# A helical minibinder against Activator of HSP90 ATPase

The target, Activator of HSP90 ATPase from Actinomycetes: MNHPARVEESILVTASAESAYRAVSNVRRMGEWSPECVGVWSRSQRFEPGTRFIGWNRKRVWFWFTSCTVVRAEHARDFAFTVSTFGMPVALWGYRFEEQDSGCLVTEYWEDLRTGRSAPAAKLLGLVFTGTPPKRRTAVNQEGMRATLARFKAVMERA

The starting binder, 65 residues long: NEEEKKKIIEEIVKKRKEYRKLSMKLLKQAQKGNSEENFKKVDKMIEEAKEIFFEVISLVEKLLQ

Predicted complex (target, then binder):
């Protein structure tokens, strides 16, 4: 329990790695597959390393936003961003793409970044502002990742 | 003491509700476009949200004493 939480989930999508990457790296589309995301806003038209954007989330009666920064944008291979709240690190979210004979293996990964000096207060703030108890965070995120990947597969495989 | 803790919790709940309302208004403001005028309005609302957020941190820290 004293190490940073890290989880991955994968799904096989009948699409090319390029097609899956282009969809994921267009973060304005995140609400099409992320159950919690209700909107994204950025001053930038492109999402390259260093690009900042704001994401809004809803879960039941909770509604909040976070600052995000793209940290990897490796075409058709990896797209990732960090999440922070007013300078306090929260998480790393990323996607990895691997061509397979029958499509693309899409992996979503998450890493908890709240293990720093402000971790105790940051954990309680997560409960206050998002409604997720600290003990449930990894399990809740893993369930959400599976839902995101399932929805993403459905979107990518339509027509 | 217990009464002081109850007052702190009540203030945290109040600030959380204010933060939620501001977060919803901020999304609506951001969606109005990409003009420089709109960016300035969004930035001001983010600063307002920041003030509420750190007030809640201060209150949580008092509860943890």
């Amino acid at each position: 329990m004293n190490h940073p939480a890290r989880v991955e989930e994968s799904i096989l999508v009948t699409a090319s790695a390029e097609s899956a990457y282009r969809a994921v790296s267009n973060v304005r589309r995140m609400g099409e597959w992320s159950p919690e995301c209700v909107g994204v806003w950025s001053r930038s038209q492109r999402f390259e390393p260093g690009t900042r954007f704001i994401g809004w989330n809803r879960k039941r009666v909770w509604f909040w936003f976070t600052s995000c920064t793209v940290v990897r944008a490796e075409h058709a291979r990896d797209f990732a961003f960090t999440v922070s709240t007013f300078g306090m690190p929260v998480a790393l979210w990323g996607y990895r793409f691997e061509e397979q004979d029958s499509g693309c293996l899409v992996t979503e990964y998450w890493e908890d970044l709240r293990t720093g000096r402000s971790a105790p207060a940051a954990k309680l703030l997560g409960l206050v502002f998002t409604g997720t108890p600290p003990k449930r965070r990894t399990a809740v995120n893993q369930e959400g990742m599976r839902a995101t990947l399932a929805r993403f597969k459905a979107v990518m495989e339509r027509a | 003491n217990e009464e002081e803790k109850k007052k702190i919790i009540e203030e945290i709940v109040k600030k959380r509700k204010e933060y939620r309302k501001l977060s919803m208004k901020l999304l609506k403001q951001a969606q109005k476009g990409n003009s420089e005028e709109n960016f300035k309005k969004v930035d001001k609302m983010i600063e307002e949200a920041k003030e509420i957020f750190f007030e809640v941190i201060s209150l949580v820290e008092k509860l943890l004493q």

The site is rich in aromatics. The target's strands present Trp41, Trp56, Phe63 and Phe65, a loop adds Phe86, and a helix supplies Leu124, Leu125, Val128 and Phe129. Two binder helices lie across this surface. All structures and binding effects here are computed and would need confirming by experiment.

Each trial modifies the best design so far, and its substitutions carry forward only if predicted binding improves.

## The aromatic strands and the target helix

Trial 1 pairs Arg16Trp with Phe54Met. The arginine rests against target Val128, the phenylalanine against target Phe86. The predicted effect on binding is negative. Trp16 reaches target Val61, Trp62 and Phe129 and hydrogen-bonds to the Val128 backbone, but Met54 finds no stable partner. That loss may outweigh the gain, though the two cannot be separated.

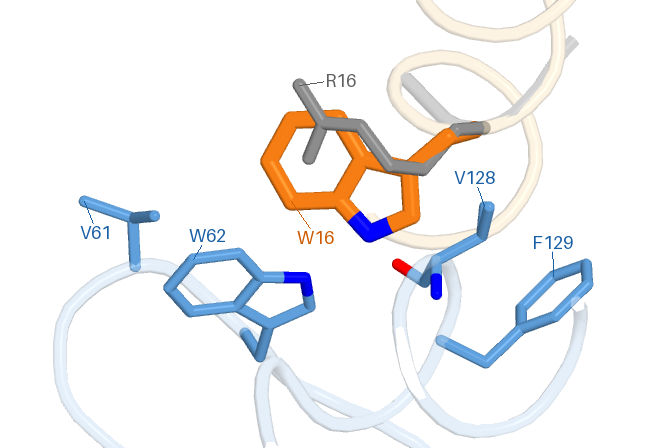
Arg16Trp beside target Val61, Trp62, Val128 and Phe129, with the old side chain gray, the new one orange and the target blue. These views use one predicted model apiece and draw its polar contacts as dashes; the text goes by what most predictions agree on, which may be fewer bonds.

Trial 2 makes Ser23Ala, over target Phe63 and Phe65, and Lys50Arg, against target Phe86. Bearing these, the binder is predicted to bind with about unchanged strength. Both positions keep their partners, as one might expect of conservative changes.

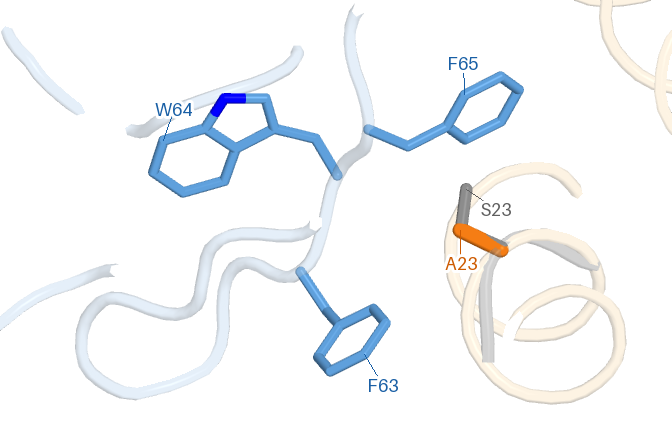
Ser23Ala with target Phe63, Trp64 and Phe65.

Trial 3 combines Phe53Ile and Val60Thr. Binder Phe53 spans target Thr85, Phe86, Met88, Leu125 and Phe129, while Val60 meets target Leu124. In silico, the pair should lower affinity. Thr60 keeps its partner, but Ile53 no longer reaches Thr85 or Met88. Both the missing ring and a hydroxyl beside leucine could weaken hydrophobic packing.

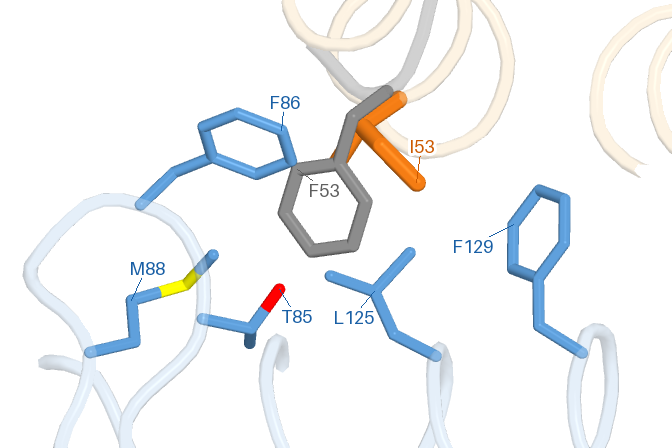
Phe53Ile among target Thr85, Phe86, Met88, Leu125 and Phe129.

Trial 4 looks at Leu27Phe, beside target Trp56, and Ala49Gly, beside target Phe65. The prediction is little change in binding. Phe27 adds target Val38, Gly39 and Phe63, whereas Gly49 gives up Phe65, so the effects may cancel.

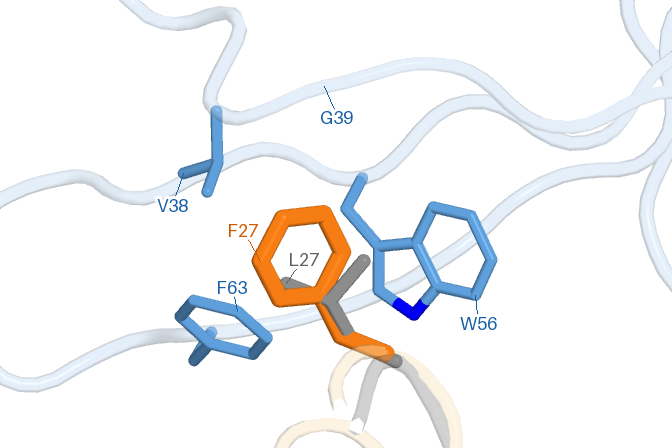
Leu27Phe with target Val38, Gly39, Trp56 and Phe63.

Trial 5 joins Arg20Lys to Ser23Ala. Both original residues touch target Phe63, and the arginine hydrogen-bonds to the backbone of target Val61. With these applied, modelled binding is enhanced, and both carry forward. Their own contacts stay the same. Binder Tyr19 gains a hydrogen bond to the target's Phe65 backbone, but it also does so in trials 2 and 3, so the contacts leave the improvement unexplained.

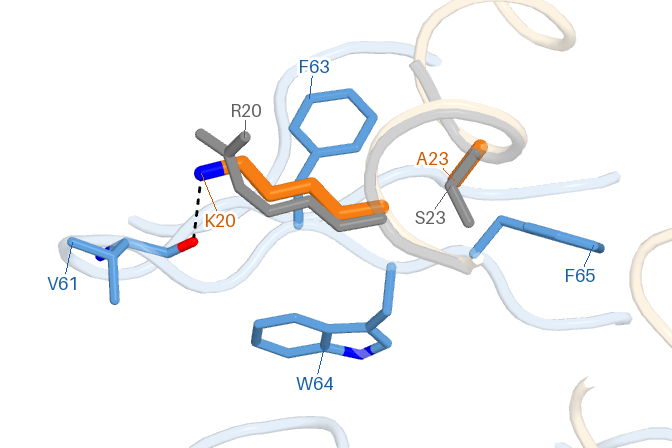
Arg20Lys and Ser23Ala with target Val61, Phe63, Trp64 and Phe65.

## Around target Phe65

Trial 6 introduces Leu26His and Ile46His. The leucine lies against target Trp56 and Phe65, while the isoleucine only grazes target Ile54, Phe65 and Phe86. The binder is now expected to grip more tightly, and this becomes the best design so far. His26 adds target Ile54 and a hydrogen bond to Trp56, and His46 settles against Phe65 and Phe86. Flat rings with polar edges plausibly suit this aromatic surface, though either histidine could be responsible.

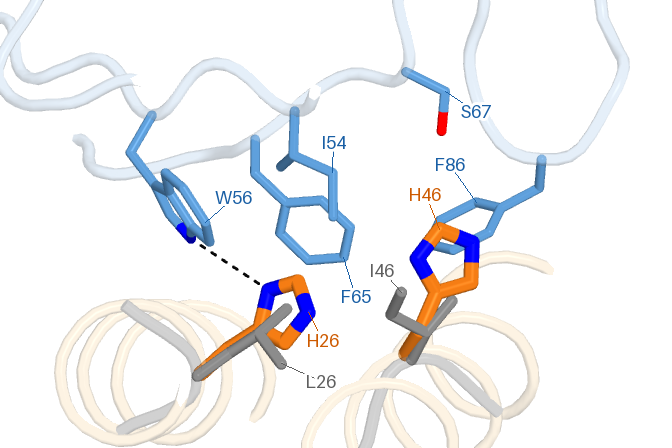
Leu26His and Ile46His with target Ile54, Trp56, Phe65 and Phe86.

Trial 7 makes Ala49Leu, against target Phe65, and Leu64Pro, against target Ala121 and Leu124. The computed effect is strongly negative. Leu49 gains no partner, Pro64 loses steady contact, and binder Tyr19 loses its hydrogen bond. Proline probably disturbs the helix end, and leucine may crowd Phe65.

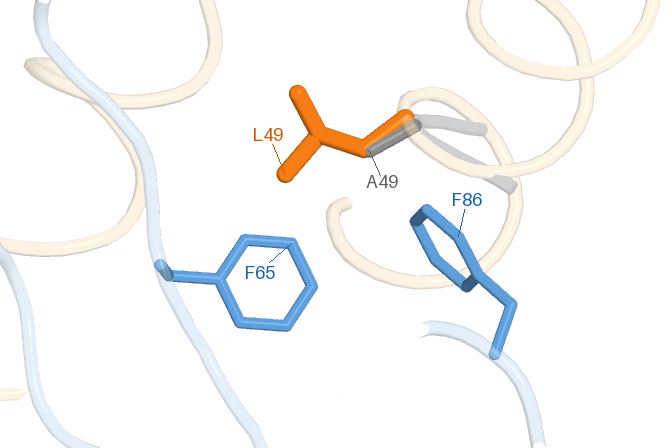
Ala49Leu beside target Phe65 and Phe86.

Trial 8 combines Tyr19Ser with His26Leu. The tyrosine touches target Trp64, Phe65, Phe86 and Phe129, and the histidine hydrogen-bonds to target Trp56. This variant is predicted to bind far less strongly, and it cannot be placed reliably on the target. Since earlier designs tolerate Leu26, losing the tyrosine's ring and hydrogen bond is the likelier cause.

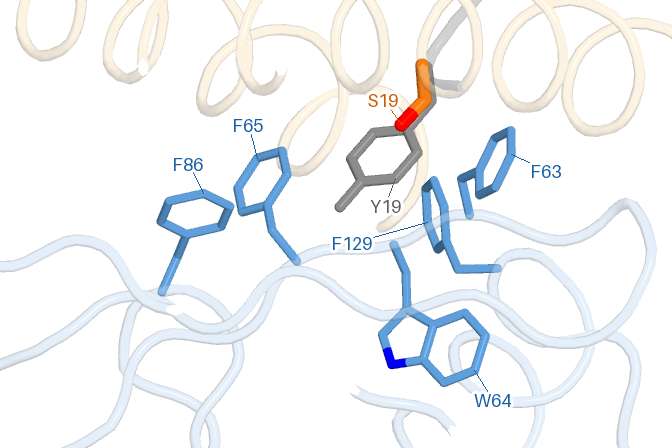
Tyr19Ser with target Phe63, Trp64, Phe65, Phe86 and Phe129.

## The flanks, at target Trp41 and Val128

Trial 9 makes Arg16Lys, Leu27Lys, Asn34Glu and Glu36Ala. On the target, the arginine touches Val128, the leucine meets Trp56 and Phe63, the asparagine hydrogen-bonds to Trp41, and the glutamate forms a salt bridge with Arg43. By calculation, the set should lower affinity. Both lysines retain the old partners, but the hydrogen bond and salt bridge disappear. Those losses, or a charge among aromatics at position 27, could account for the drop.

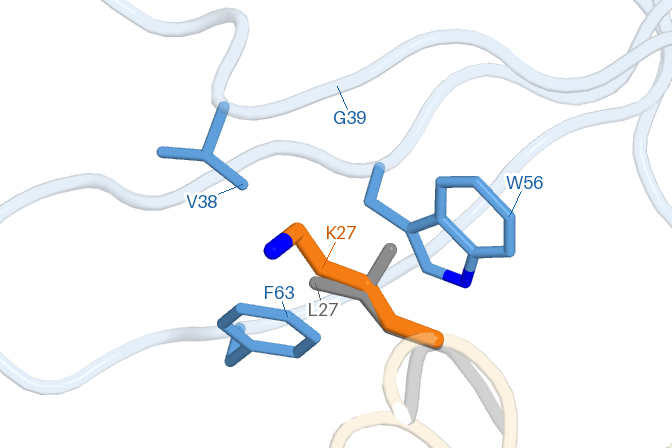
Leu27Lys with target Val38, Gly39, Trp56 and Phe63.

Trial 10 examines Arg16Tyr, at target Val128, and Met24Gln, at target Phe63. The predicted call is no real change. Gln24 keeps its contact, while Tyr16 adds target Trp62, Phe129 and a hydrogen bond to the Phe63 backbone. Why this brings no benefit is unclear from the contacts.

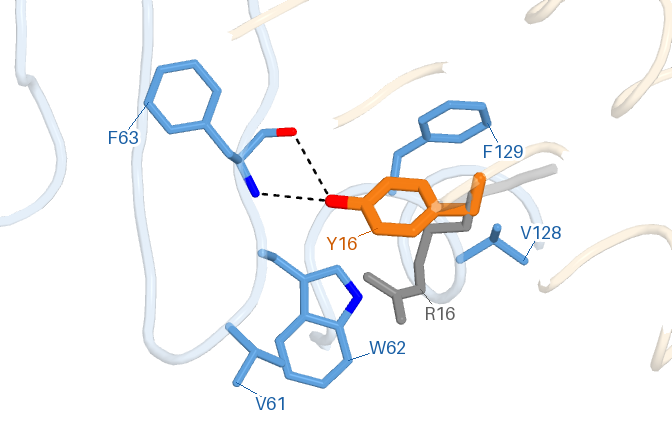
Arg16Tyr with target Trp62, Phe63, Val128 and Phe129.

Trial 11 pairs Arg16Tyr with Lys50Arg, replacing the residues on target Val128 and Phe86. With both applied, predicted binding is maintained. Tyr16 repeats its new contacts and Arg50 stays on Phe86, which suggests Gln24 is not simply masking a gain in trial 10.

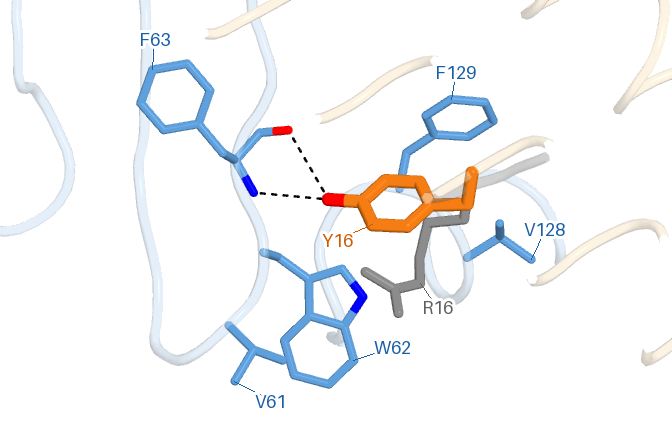
Arg16Tyr beside target Val61, Trp62, Phe63, Val128 and Phe129.

Trial 12 tries Arg16Tyr with Val56Ile, where the original residues meet target Val128 and Phe129 respectively. The binder is expected to grip about as tightly as the best design so far. Ile56 keeps Phe129, and Tyr16 now hydrogen-bonds to that residue's backbone too. Such bonds may do little more than repay the cost of displacing water.

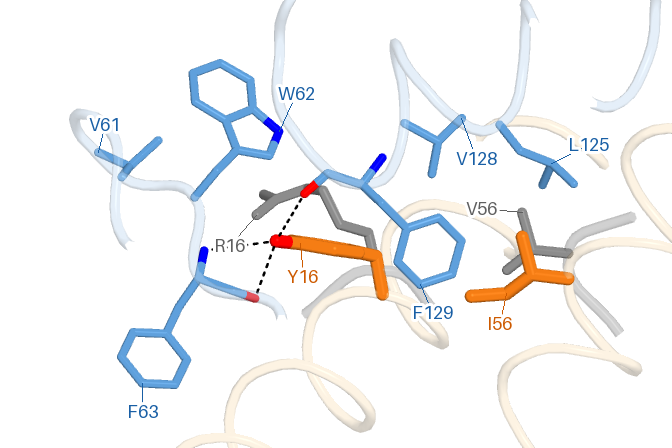
Arg16Tyr and Val56Ile with target Trp62, Phe63, Val128 and Phe129.

## Across the strands to the target helix

Trial 13 makes Arg16Lys, Glu36Arg, Phe39Leu and His46Phe. Their target partners beforehand are, in order, Val128; Arg43; Trp41 and Arg43; and Phe65 and Phe86. The predicted effect is severely negative, with no trustworthy bound arrangement to inspect. Repulsion between binder Arg36 and target Arg43 is plausible, but losing Phe39 or His46 could matter as much.

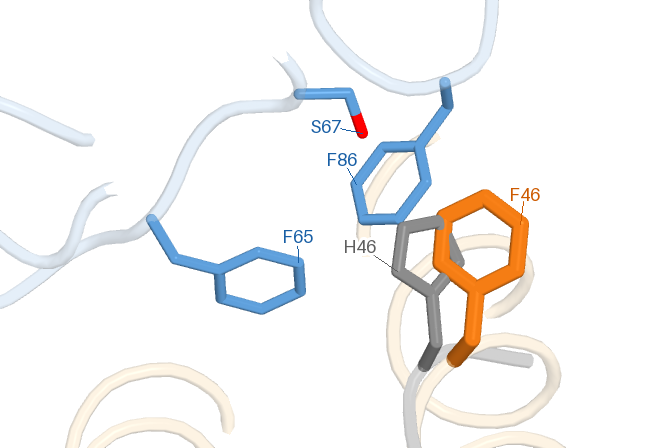
His46Phe, laid onto the earlier design's pose, with target Phe65, Ser67 and Phe86.

Trial 14 combines Leu27Ile and Ala30Val. The leucine covers target Trp56 and Phe63. The alanine nestles against target Trp41 and Trp56, its backbone hydrogen-bonded to Trp41. So substituted, the binder binds far more weakly in the model, and its position is uncertain. Both replacements are β-branched, which may strain the helix or crowd the tryptophans.

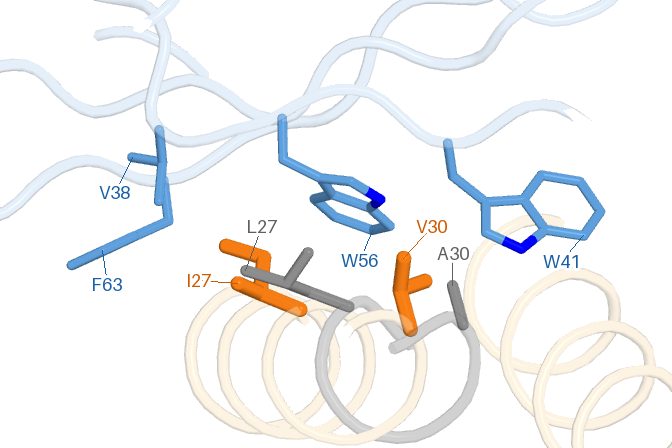
Leu27Ile and Ala30Val with target Val38, Trp41, Trp56 and Phe63.

Trial 15 makes Ala23Leu, over target Phe63 and Phe65, and Leu27Met, over target Trp56 and Phe63. In silico, affinity should fall. Met27 keeps its partners. Leu23 reaches target Trp64, while binder Tyr19 loses both that contact and its hydrogen bond, suggesting that the larger side chain displaces it.

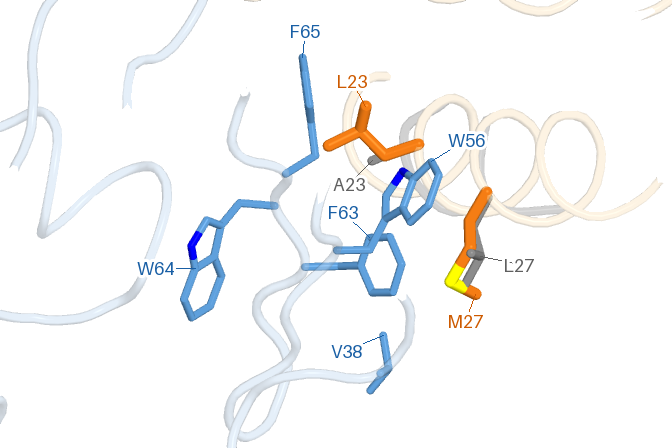
Ala23Leu and Leu27Met with target Trp56, Phe63, Trp64 and Phe65.

Trial 16 combines Arg16Tyr, Lys50Arg, Val56Ile and Ile57Lys, at positions touching target Val128, Phe86, Phe129 and Leu125 respectively. The prediction is enhanced binding, and all four are kept. Tyr16 makes both hydrogen bonds to the target backbone, and Arg50 and Ile56 retain their partners. Lys57 touches target Met88 as well as Leu125, presumably through its aliphatic stem. Target Arg43 switches its salt bridge from binder Glu36 to Asp43. Ile57Lys is the only untried substitution, but the other three have not appeared all together, so the gain may belong to the combination.

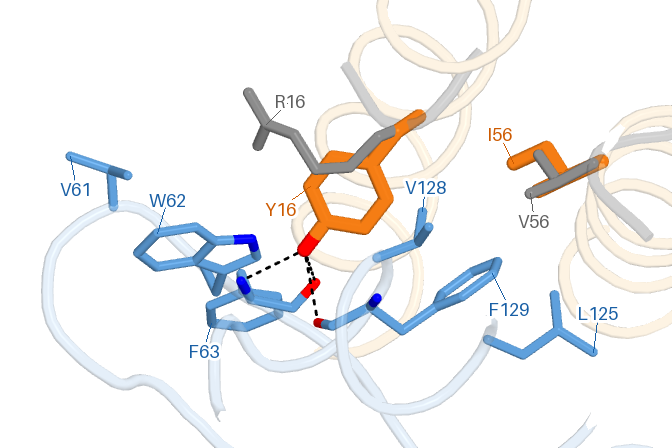
Arg16Tyr and Val56Ile with target Trp62, Phe63, Leu125, Val128 and Phe129.

## The whole interface

The best design overall comes from trial 16 and is predicted to bind far better than the start, with a confidently modelled interface. It carries Arg16Tyr, Arg20Lys, Ser23Ala, Leu26His, Ile46His, Lys50Arg, Val56Ile and Ile57Lys.

Its sequence: NEEEKKKIIEEIVKKYKEYKKLAMKHLKQAQKGNSEENFKKVDKMHEEAREIFFEIKSLVEKLLQ

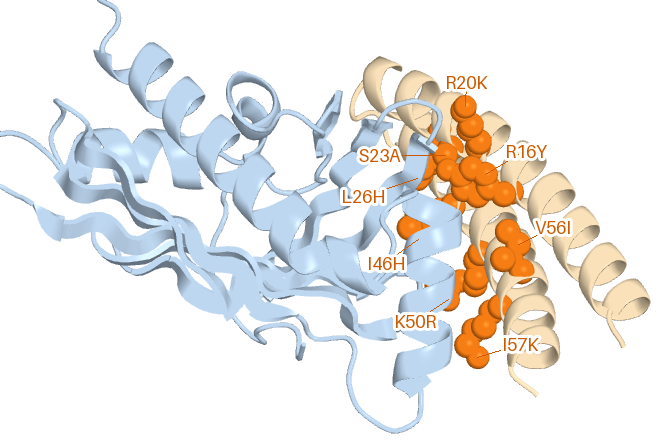
The final complex, with the target pale blue, the binder pale orange and side chains that differ from the start as orange spheres.

The predictions favor a binder anchored by aromatics, with Tyr19 on target Trp64, Phe65 and Phe129, and Phe53 bridging target Phe86 and the target helix. They favor the histidine pair at binder positions 26 and 46, small residues at 23, 30 and 49, and a hydrophobe such as leucine at 27. On one flank, the preferred design keeps binder Asn34 and Phe39 against target Trp41 and an acidic partner for target Arg43. Toward the other, binder Tyr16, Arg50, Ile56 and Lys57 help as a set.

The changes to avoid, inferred from substitutions made in groups, are shrinking the aromatic anchors, enlarging the close-fitting alanines, putting proline in the helix at 64 and stripping away the polar partners of target Trp41 and Arg43. Extra contacts alone do not ensure better predicted binding.